A methionine sits on a helix of the target, next to a serine and one turn from a leucine, offering a flexible, oily side chain to a binder. It belongs to a RING-type E3 ubiquitin transferase from Oikopleura dioica, and the sequence used here may be a single domain of that protein.

Target sequence: MPNIFDQLHKEGKQLFEAKKYHQARQSFSEALLLSPDDPSMFCCGKILCSMNQANMGQALSDAEEFVGLCPNDFNAHHYLGLVHMSLDNHEDALNALATANRLKLAQDKSYAEFPSEDDDVFV

The starting design is a three-helix minibinder of 65 residues: MDEQIKILLKTARLIASGKLSEEKKEILRNFLRFGIEDVREFRGEDISEEVKEEVREILRKAYRR

Co-folded model of the target and the binder:
């Protein structure tokens, strides 16, 4: 029995890389309907599909659903912030991203010693 | 092209705008760090050095000394 979630994830990512965003989103949505143990990767994929289709209303709805499903998941708030940045909703983006930062710092204390504004963000 | 990359560049420009408090700039700098990791994880490949250098240049102009 192949893991259906692994199949749908692989299919969705392959379709996404081929720029077939509608089909990719269908694959990620199908996986979510089957109630995966870890919905995070499928939610992220859905949001990226909607954004790449320029369907920002759907992207925001998808991001809000992710937060509702996984309110303590760093990725949920990170992707909500991503969508708001795309929409130039800077205040809403900063609120979501502050929450994402708090969750990430709780997970990995090394981020609590972040360098100054002069540091390379890619180091 | 890629929406994630476009948003990284937009974020760098917002940080560089001079309109944000230091606290808000730090939130967005962390978003850049995490966004780079997310692109690598989702796509299985890193952001090009050309894009990375463009972000660095935008940020350096904002903090020129």
């Amino acid at each position: 029995m192949p893991n259906i979630f692994d199949q749908l994830h692989k299919e969705g990512k392959q379709l996404f890389e081929a720029k077939k965003y509608h089909q990719a989103r269908q694959s990620f949505s199908e996986a979510l309907l089957l109630s995966p143990d870890d919905p995070s990767m499928f939610c992220c994929g859905k949001i990226l599909c909607s954004m790449n289709q320029a369907n920002m209303g759907q992207a925001l709805s998808d991001a809000e659903e992710f937060v509702g499903l996984c309110p303590n998941d760093f990725n949920a708030h990170h992707y909500l912030g991503l969508v708001h940045m795309s929409l130039d909703n800077h205040e809403d983006a900063l609120n979501a991203l502050a929450t994402a930062n708090r969750l990430k710092l709780a997970q990995d204390k090394s981020y609590a010693e972040f360098p100054s504004e002069d540091d390379d963000v890619f180091v | 092209m890629d929406e994630q990359i476009k948003i990284l560049l937009k974020t760098a420009r917002l940080i560089a705008s001079g309109k944000l408090s230091e606290e808000k700039k730090e939130i967005l700098r962390n978003f850049l760090r995490f966004g780079i990791e997310d692109v690598r994880e989702f796509r299985g490949e890193d952001i090009s050095e050309e894009v990375k250098e463009e972000v660095r240049e935008i940020l350096r102009k904002a903090y020129r000394r």

All structures and binding effects described here are computed, and none has been measured.

At the start, the binder's first helix lies against that methionine, M85, and target residues L48, M51 and L82. Its second helix runs from the target's L94 to F16 and E17, and its third meets the target's tail around F122. Each mutant carries replacements in the binder and is compared with the template, the best design so far.

The first mutant changes E to N at position 26 and R to Y at position 33, and it is level with the template by the score. Binder E26 only grazes the target, and N26 makes no lasting contact. The tyrosine rests on target V121, where the arginine rests on P115, and the salt bridge from binder R56 to target D120 disappears. Neither replacement is kept.

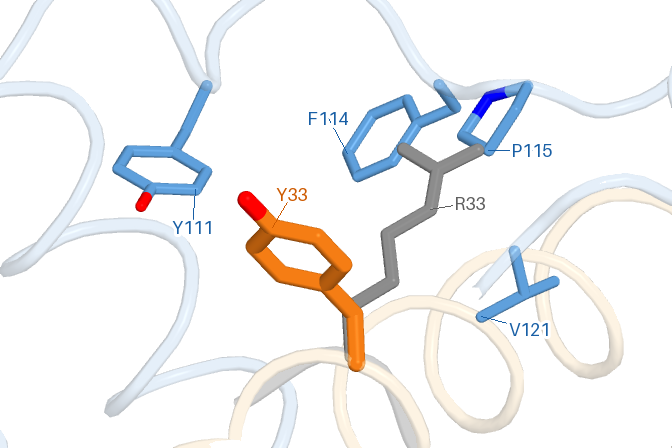
R to Y at position 33, with the old side chain in gray, the new one in orange and target Y111, F114, P115 and V121 in blue. These views use one predicted model apiece and draw its polar contacts as dashes; some don't hold up in repeat predictions, and the text doesn't count them.

Changing K to E at position 10 and R to E at position 29 leaves predicted binding about the same. Binder K10 pairs with target D88, leans on M85 and hydrogen-bonds to the backbone of M85 and S86. Glutamate, negative and unable to donate such bonds, loses all of this. Position 29 shifts from target E117 to F114. New hydrogen bonds from binder D2 and E3 to target N52 may offset the loss.

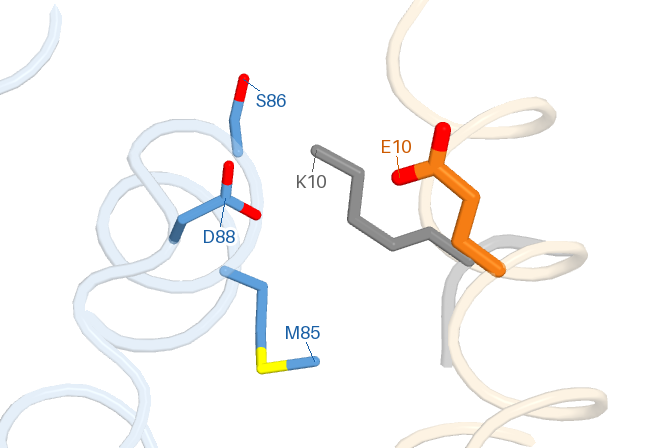
K to E at position 10, beside target M85, S86 and D88.

With R to W at position 33 and R to H at position 65, the modelled interface holds steady. The broad tryptophan ring keeps the contact with target P115 and adds V121, to no evident benefit. Position 65, at the binder's end, has no stable contact in either form.

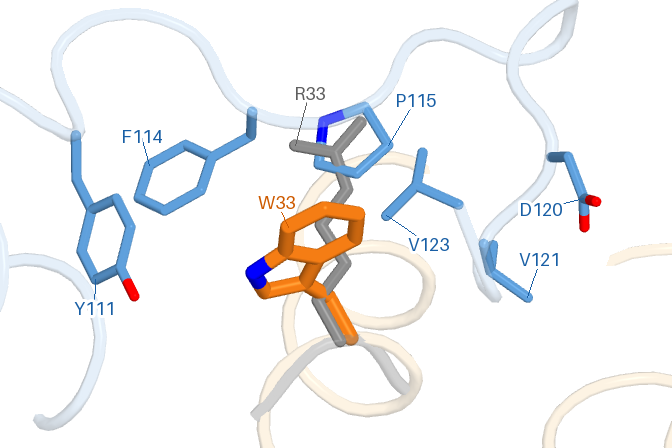
R to W at position 33, with target residues including P115, V121 and V123.

The next mutant, R to T at position 56 and R to E at position 65, is a comparable predicted binder. Short, neutral threonine gives up the arginine's salt bridge with target D120 and its contact with F122, while binder E65 stays clear of the target. That salt bridge appears dispensable, perhaps because water competes well for charges on a flexible tail.

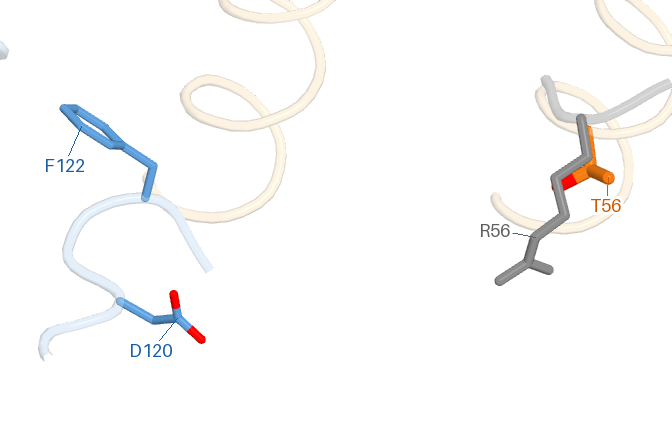
R to T at position 56, near target D120 and F122.

Pairing K to R at position 10 with V to A at position 55 makes little difference by the score. Arginine keeps a hydrogen bond to the backbone of target S86 but loses M85 and D88, so conserving a charge need not conserve its contacts. The smaller alanine still reaches target F122, and binder R40 and K52 gain hydrogen bonds to the tail's backbone. The starting design remains the template.

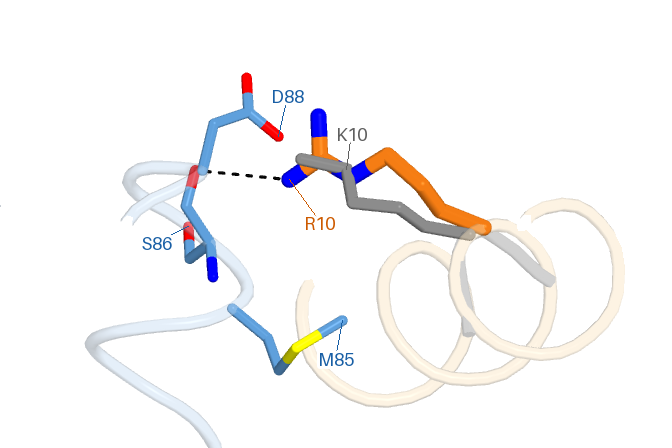
K to R at position 10, with target M85, S86 and D88.

A mutant with E to A at position 3 and F to N at position 34 is a better predicted binder. Alanine still sits against target M51 and N52, and its backbone now hydrogen-bonds to N52. Binder F34 lies against target F74, K104 and Y111, whereas the asparagine keeps F74 and hydrogen-bonds to Y111. Binder I7 also gains target M85. Alanine favors helices, and an amide may suit the partly polar surroundings of position 34, but the credit cannot be divided. Both replacements enter the template.

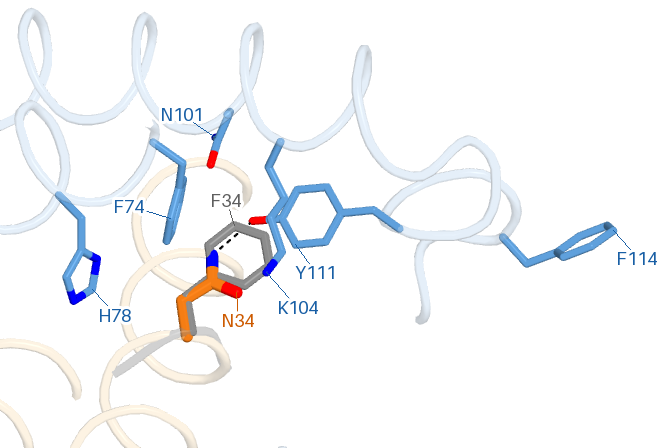
F to N at position 34, among target residues including F74, K104 and Y111.

After K to Q at position 24 and I to T at position 27, the modelled interface is neither better nor worse. Glutamine lies on target L94 as the lysine does. Threonine, branched like isoleucine but smaller and more polar, retains target L94 and L97 and loses A98. Covering the leucines may be sufficient here.

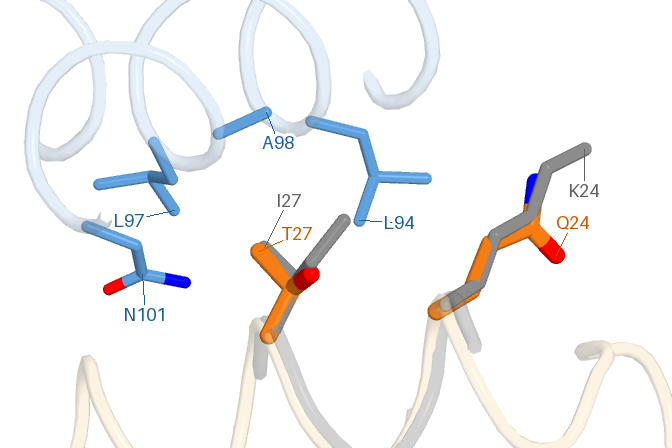
I to T at position 27 and K to Q at position 24, facing target L94, L97, A98 and N101.

With Q to L at position 4 and R to K at position 56, the modelled interface deteriorates sharply. Position 4 moves from target L48 to L82, and the lysine touches target V121 instead of D120 and F122. Binder I7 loses target M85, and binder F42 loses its backbone hydrogen bond to target K13, though contacts form elsewhere. Since threonine is tolerated at position 56, suspicion falls on the leucine, which may seat the first helix differently, but it is not tested alone. The mutant is discarded.

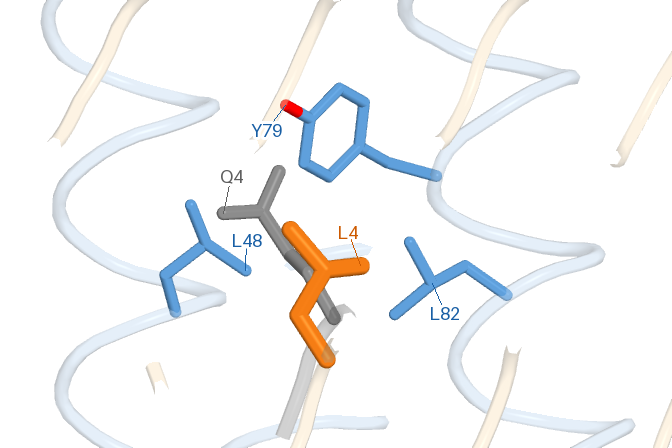
Q to L at position 4, near target L48, Y79 and L82.

Combining K to Q at position 24 with R to K at position 33 roughly matches the template by the score. Glutamine again preserves the contact with target L94. Binder R33 only skims target V121, and the lysine brushes P115, V121 and V123 just as lightly, so little is exchanged.

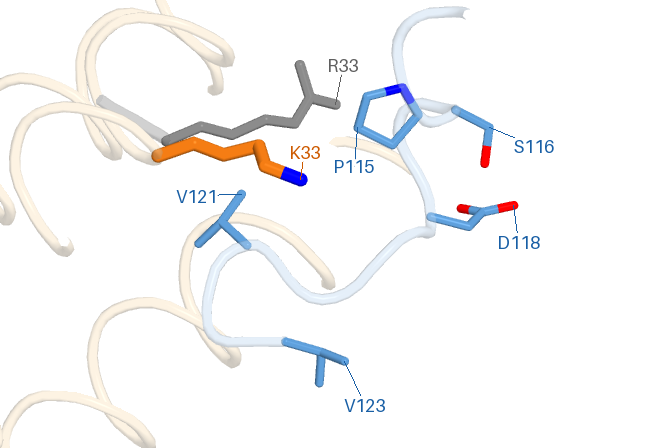
R to K at position 33, beside target residues including P115, V121 and V123.

The mutant carrying E to N at position 26 and R to K at position 33 is predicted to bind about as well as the template. Faint contacts become firmer: position 26 goes from skimming target P115 to resting on F114, and the lysine settles on target V121. Extra contact with this stretch again brings no clear reward.

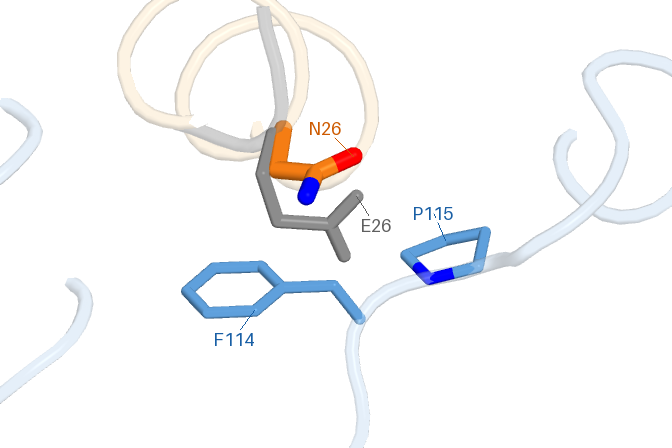
E to N at position 26, next to target F114 and P115.

Changing R to K at position 29 and F to W at position 42 gives a similar result by the score. Unlike the arginine, the lysine engages the target, touching P115 and hydrogen-bonding to the S116 backbone. Tryptophan occupies the phenylalanine's pocket of target K13, F16, G45 and L48, and also reaches F28 and C44. However, the backbone bond to K13 goes, and binder K10 leaves target M85, so gains and losses may cancel.

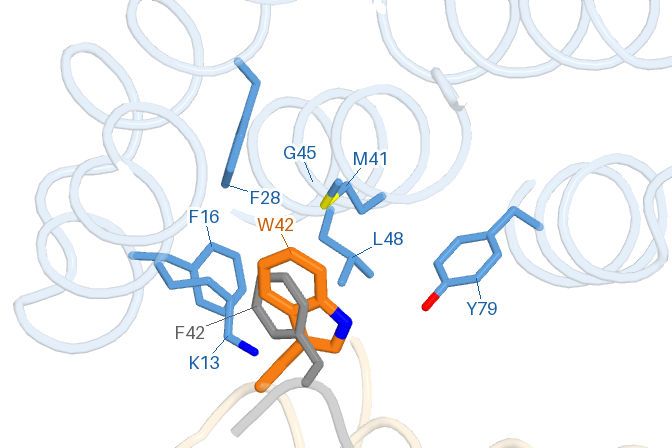
F to W at position 42, among target residues including K13, F16, F28, G45 and L48.

With I to T at position 7 and R to K at position 33, predicted binding hardly moves. Threonine touches the same target residues as isoleucine, L82, M85 and S86, and position 33 still only grazes target V121. Binder T11 takes up contact with target M85 as binder K10 and L14 release it, so the methionine stays covered.

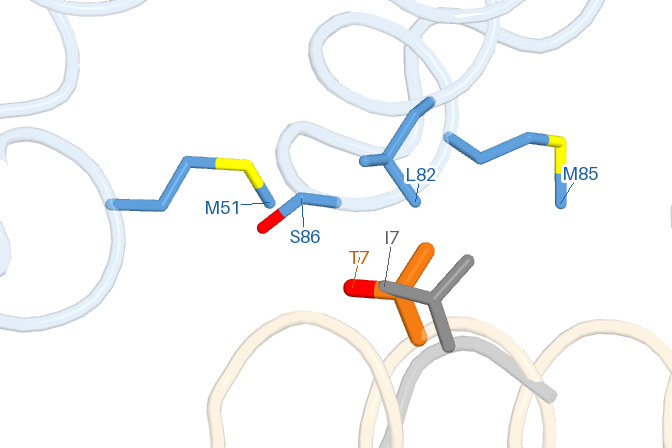
I to T at position 7, against target M51, L82, M85 and S86.

Next come N to S at position 30 and F to K at position 42, which leave the mutant on a par with the template by the score. Serine barely reaches target Y111, on which the asparagine rests. Lysine gives up the phenylalanine's pocket contacts and touches only target C44, while binder R43 gains target F16. The contacts do not explain why losing so much aromatic packing costs so little.

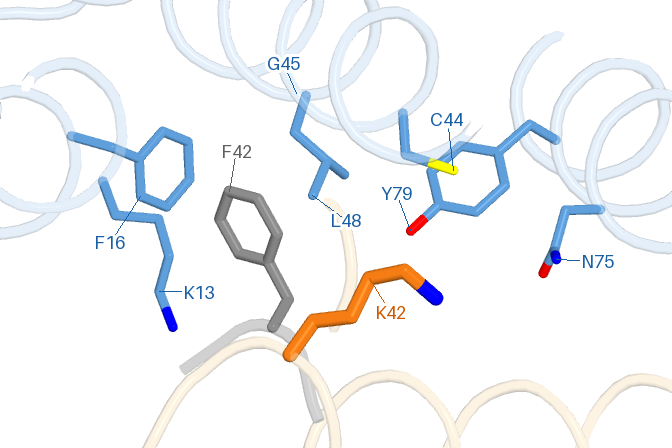
F to K at position 42, with target residues including K13, F16, C44 and L48.

Changing R to K at position 29 and K to E at position 52 yields a mutant that is superior by the score. The direct effects are small: position 29 goes from no stable contact to brushing target F122, and position 52 lets go of F122. Farther away, binder Q4 gains target L82, and binder T11 and L28 close on target M85, while binder K10 loses its hydrogen bonds there. Better packing around the methionine could account for the gain, though how either replacement would cause it is unclear. This mutant becomes the template.

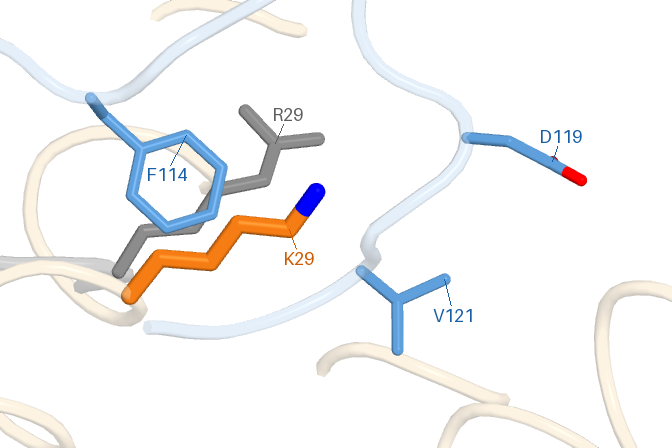
R to K at position 29, near target F114, D119 and V121.

The mutant with F to Y at position 31 and E to L at position 52 is a much poorer predicted binder. Binder F31 nestles among target H78, L82, M85 and L97, but tyrosine keeps only H78 and L97. Binder Q4 and L28 also lose target L82 and M85, respectively. A hydroxyl is costly to bury among oily side chains, which makes it the likelier cause. Position 52 has no lasting target contact in either form, although the leucine could act through the binder's fold. The template stands.

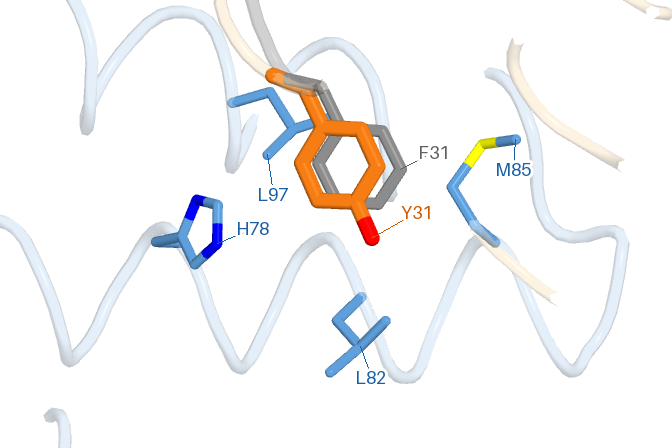
F to Y at position 31, among target H78, L82, M85 and L97.

Making the replacements K to L at position 24 and R to A at position 43 gives a design far inferior by the score. Leucine maintains the contact with target L94, though binder I27 loses it. Alanine is too short to lie on target F16 and has no charge to pair with E17, so both roles of the arginine vanish. That loss is the more plausible cause, given that position 24 accepts glutamine, but the leucine may contribute. Neither is carried forward.

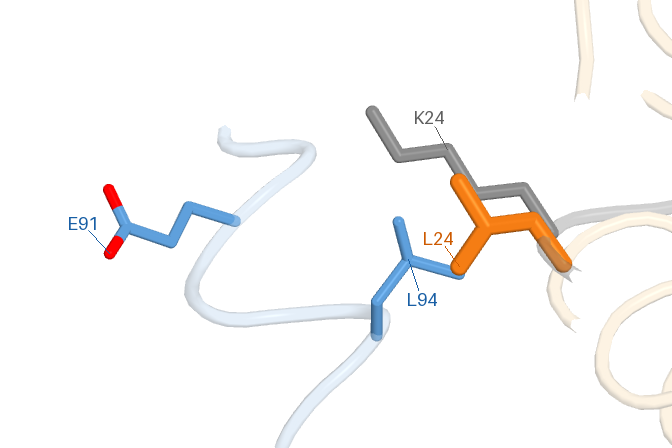
K to L at position 24, beside target E91 and L94.

With I to V at position 7 and L to R at position 14, the modelled interface is about as good as before. Valine, one carbon smaller, still meets target L82, M85 and S86. Where the leucine skims target M85 and H90, the longer arginine lies on H90 and hydrogen-bonds to it. A bond at the rim may gain little over one made to water.

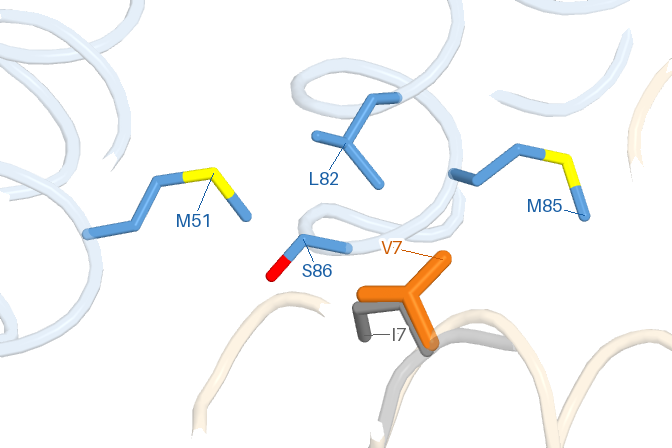
I to V at position 7, facing target M51, L82, M85 and S86.

Changing N to E at position 34 and R to I at position 56 produces an equivalent predicted binder. Glutamate keeps the asparagine's contacts with target F74 and K104 and adds a salt bridge to K104, consistent with a site that accepts polar groups. Isoleucine drops the arginine's faint contacts with the tail, and binder L59 loses target F122.

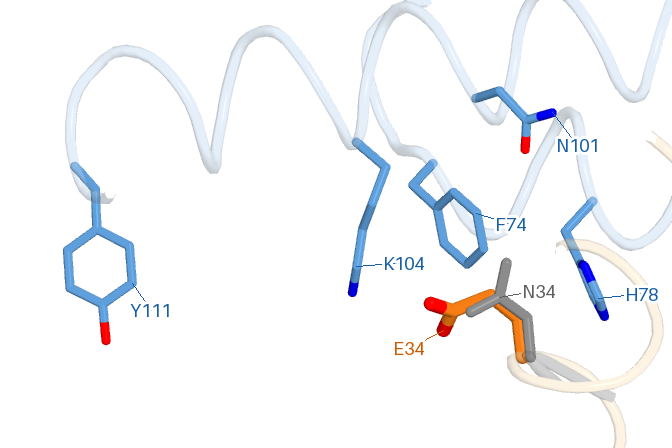
N to E at position 34, with target F74, H78, N101, K104 and Y111.

A mutant bearing A to M at position 3 and I to Q at position 7 shows no clear change by the score. Methionine preserves the alanine's contacts with target M51 and N52, including the backbone hydrogen bond. Glutamine lies along target L82 and M85 and turns the contact with S86 into a hydrogen bond, while binder F31 loses target M85. The template is retained.

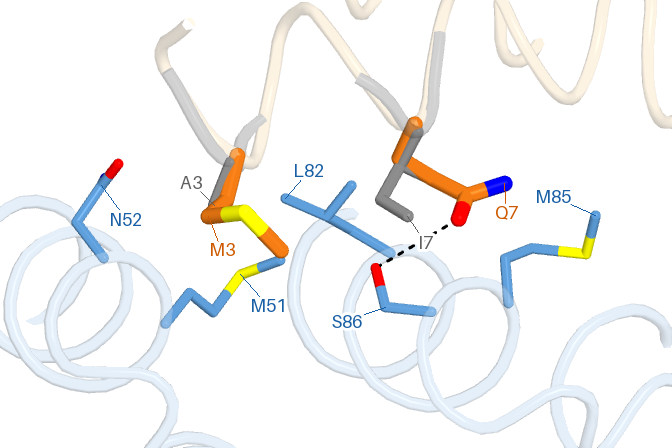
I to Q at position 7 and A to M at position 3, against target M51, N52, L82, M85 and S86.

The best design overall carries E to A at position 3, R to K at position 29, F to N at position 34 and K to E at position 52. It is a far better predicted binder than the starting design, and its interface is modelled with confidence.

Final sequence: MDAQIKILLKTARLIASGKLSEEKKEILKNFLRNGIEDVREFRGEDISEEVEEEVREILRKAYRR

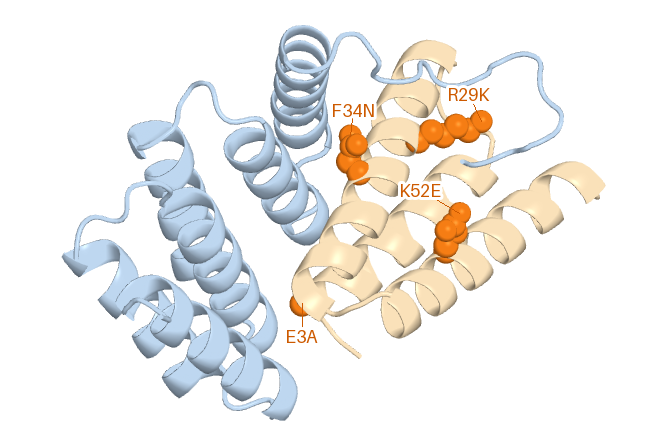
The final complex, with the target in pale blue, the binder in pale orange and the side chains that differ from the start as orange spheres.

The predictions favor a binder that covers target L82, M85, L94 and L97 with mostly nonpolar side chains, centered on binder F31 and supported by I7, T11, I27 and L28. Around these, they favor glutamine at position 4 against target L48 and L82, and arginine at position 43 against target F16 and E17. Binder D38 hydrogen-bonds to target Y79, but is never varied. Alanine or methionine suits position 3, asparagine or glutamate suits position 34, and binder K29 with E52 is favored as a pair.

There is latitude at binder positions 7, 10, 33 and even 42, and added contact with the target's tail earns little. Because every mutant carries two replacements, blame remains an inference, but the predictions argue against a hydroxyl on the ring at position 31, leucine at position 4 and removing the long, positive side chain at position 43.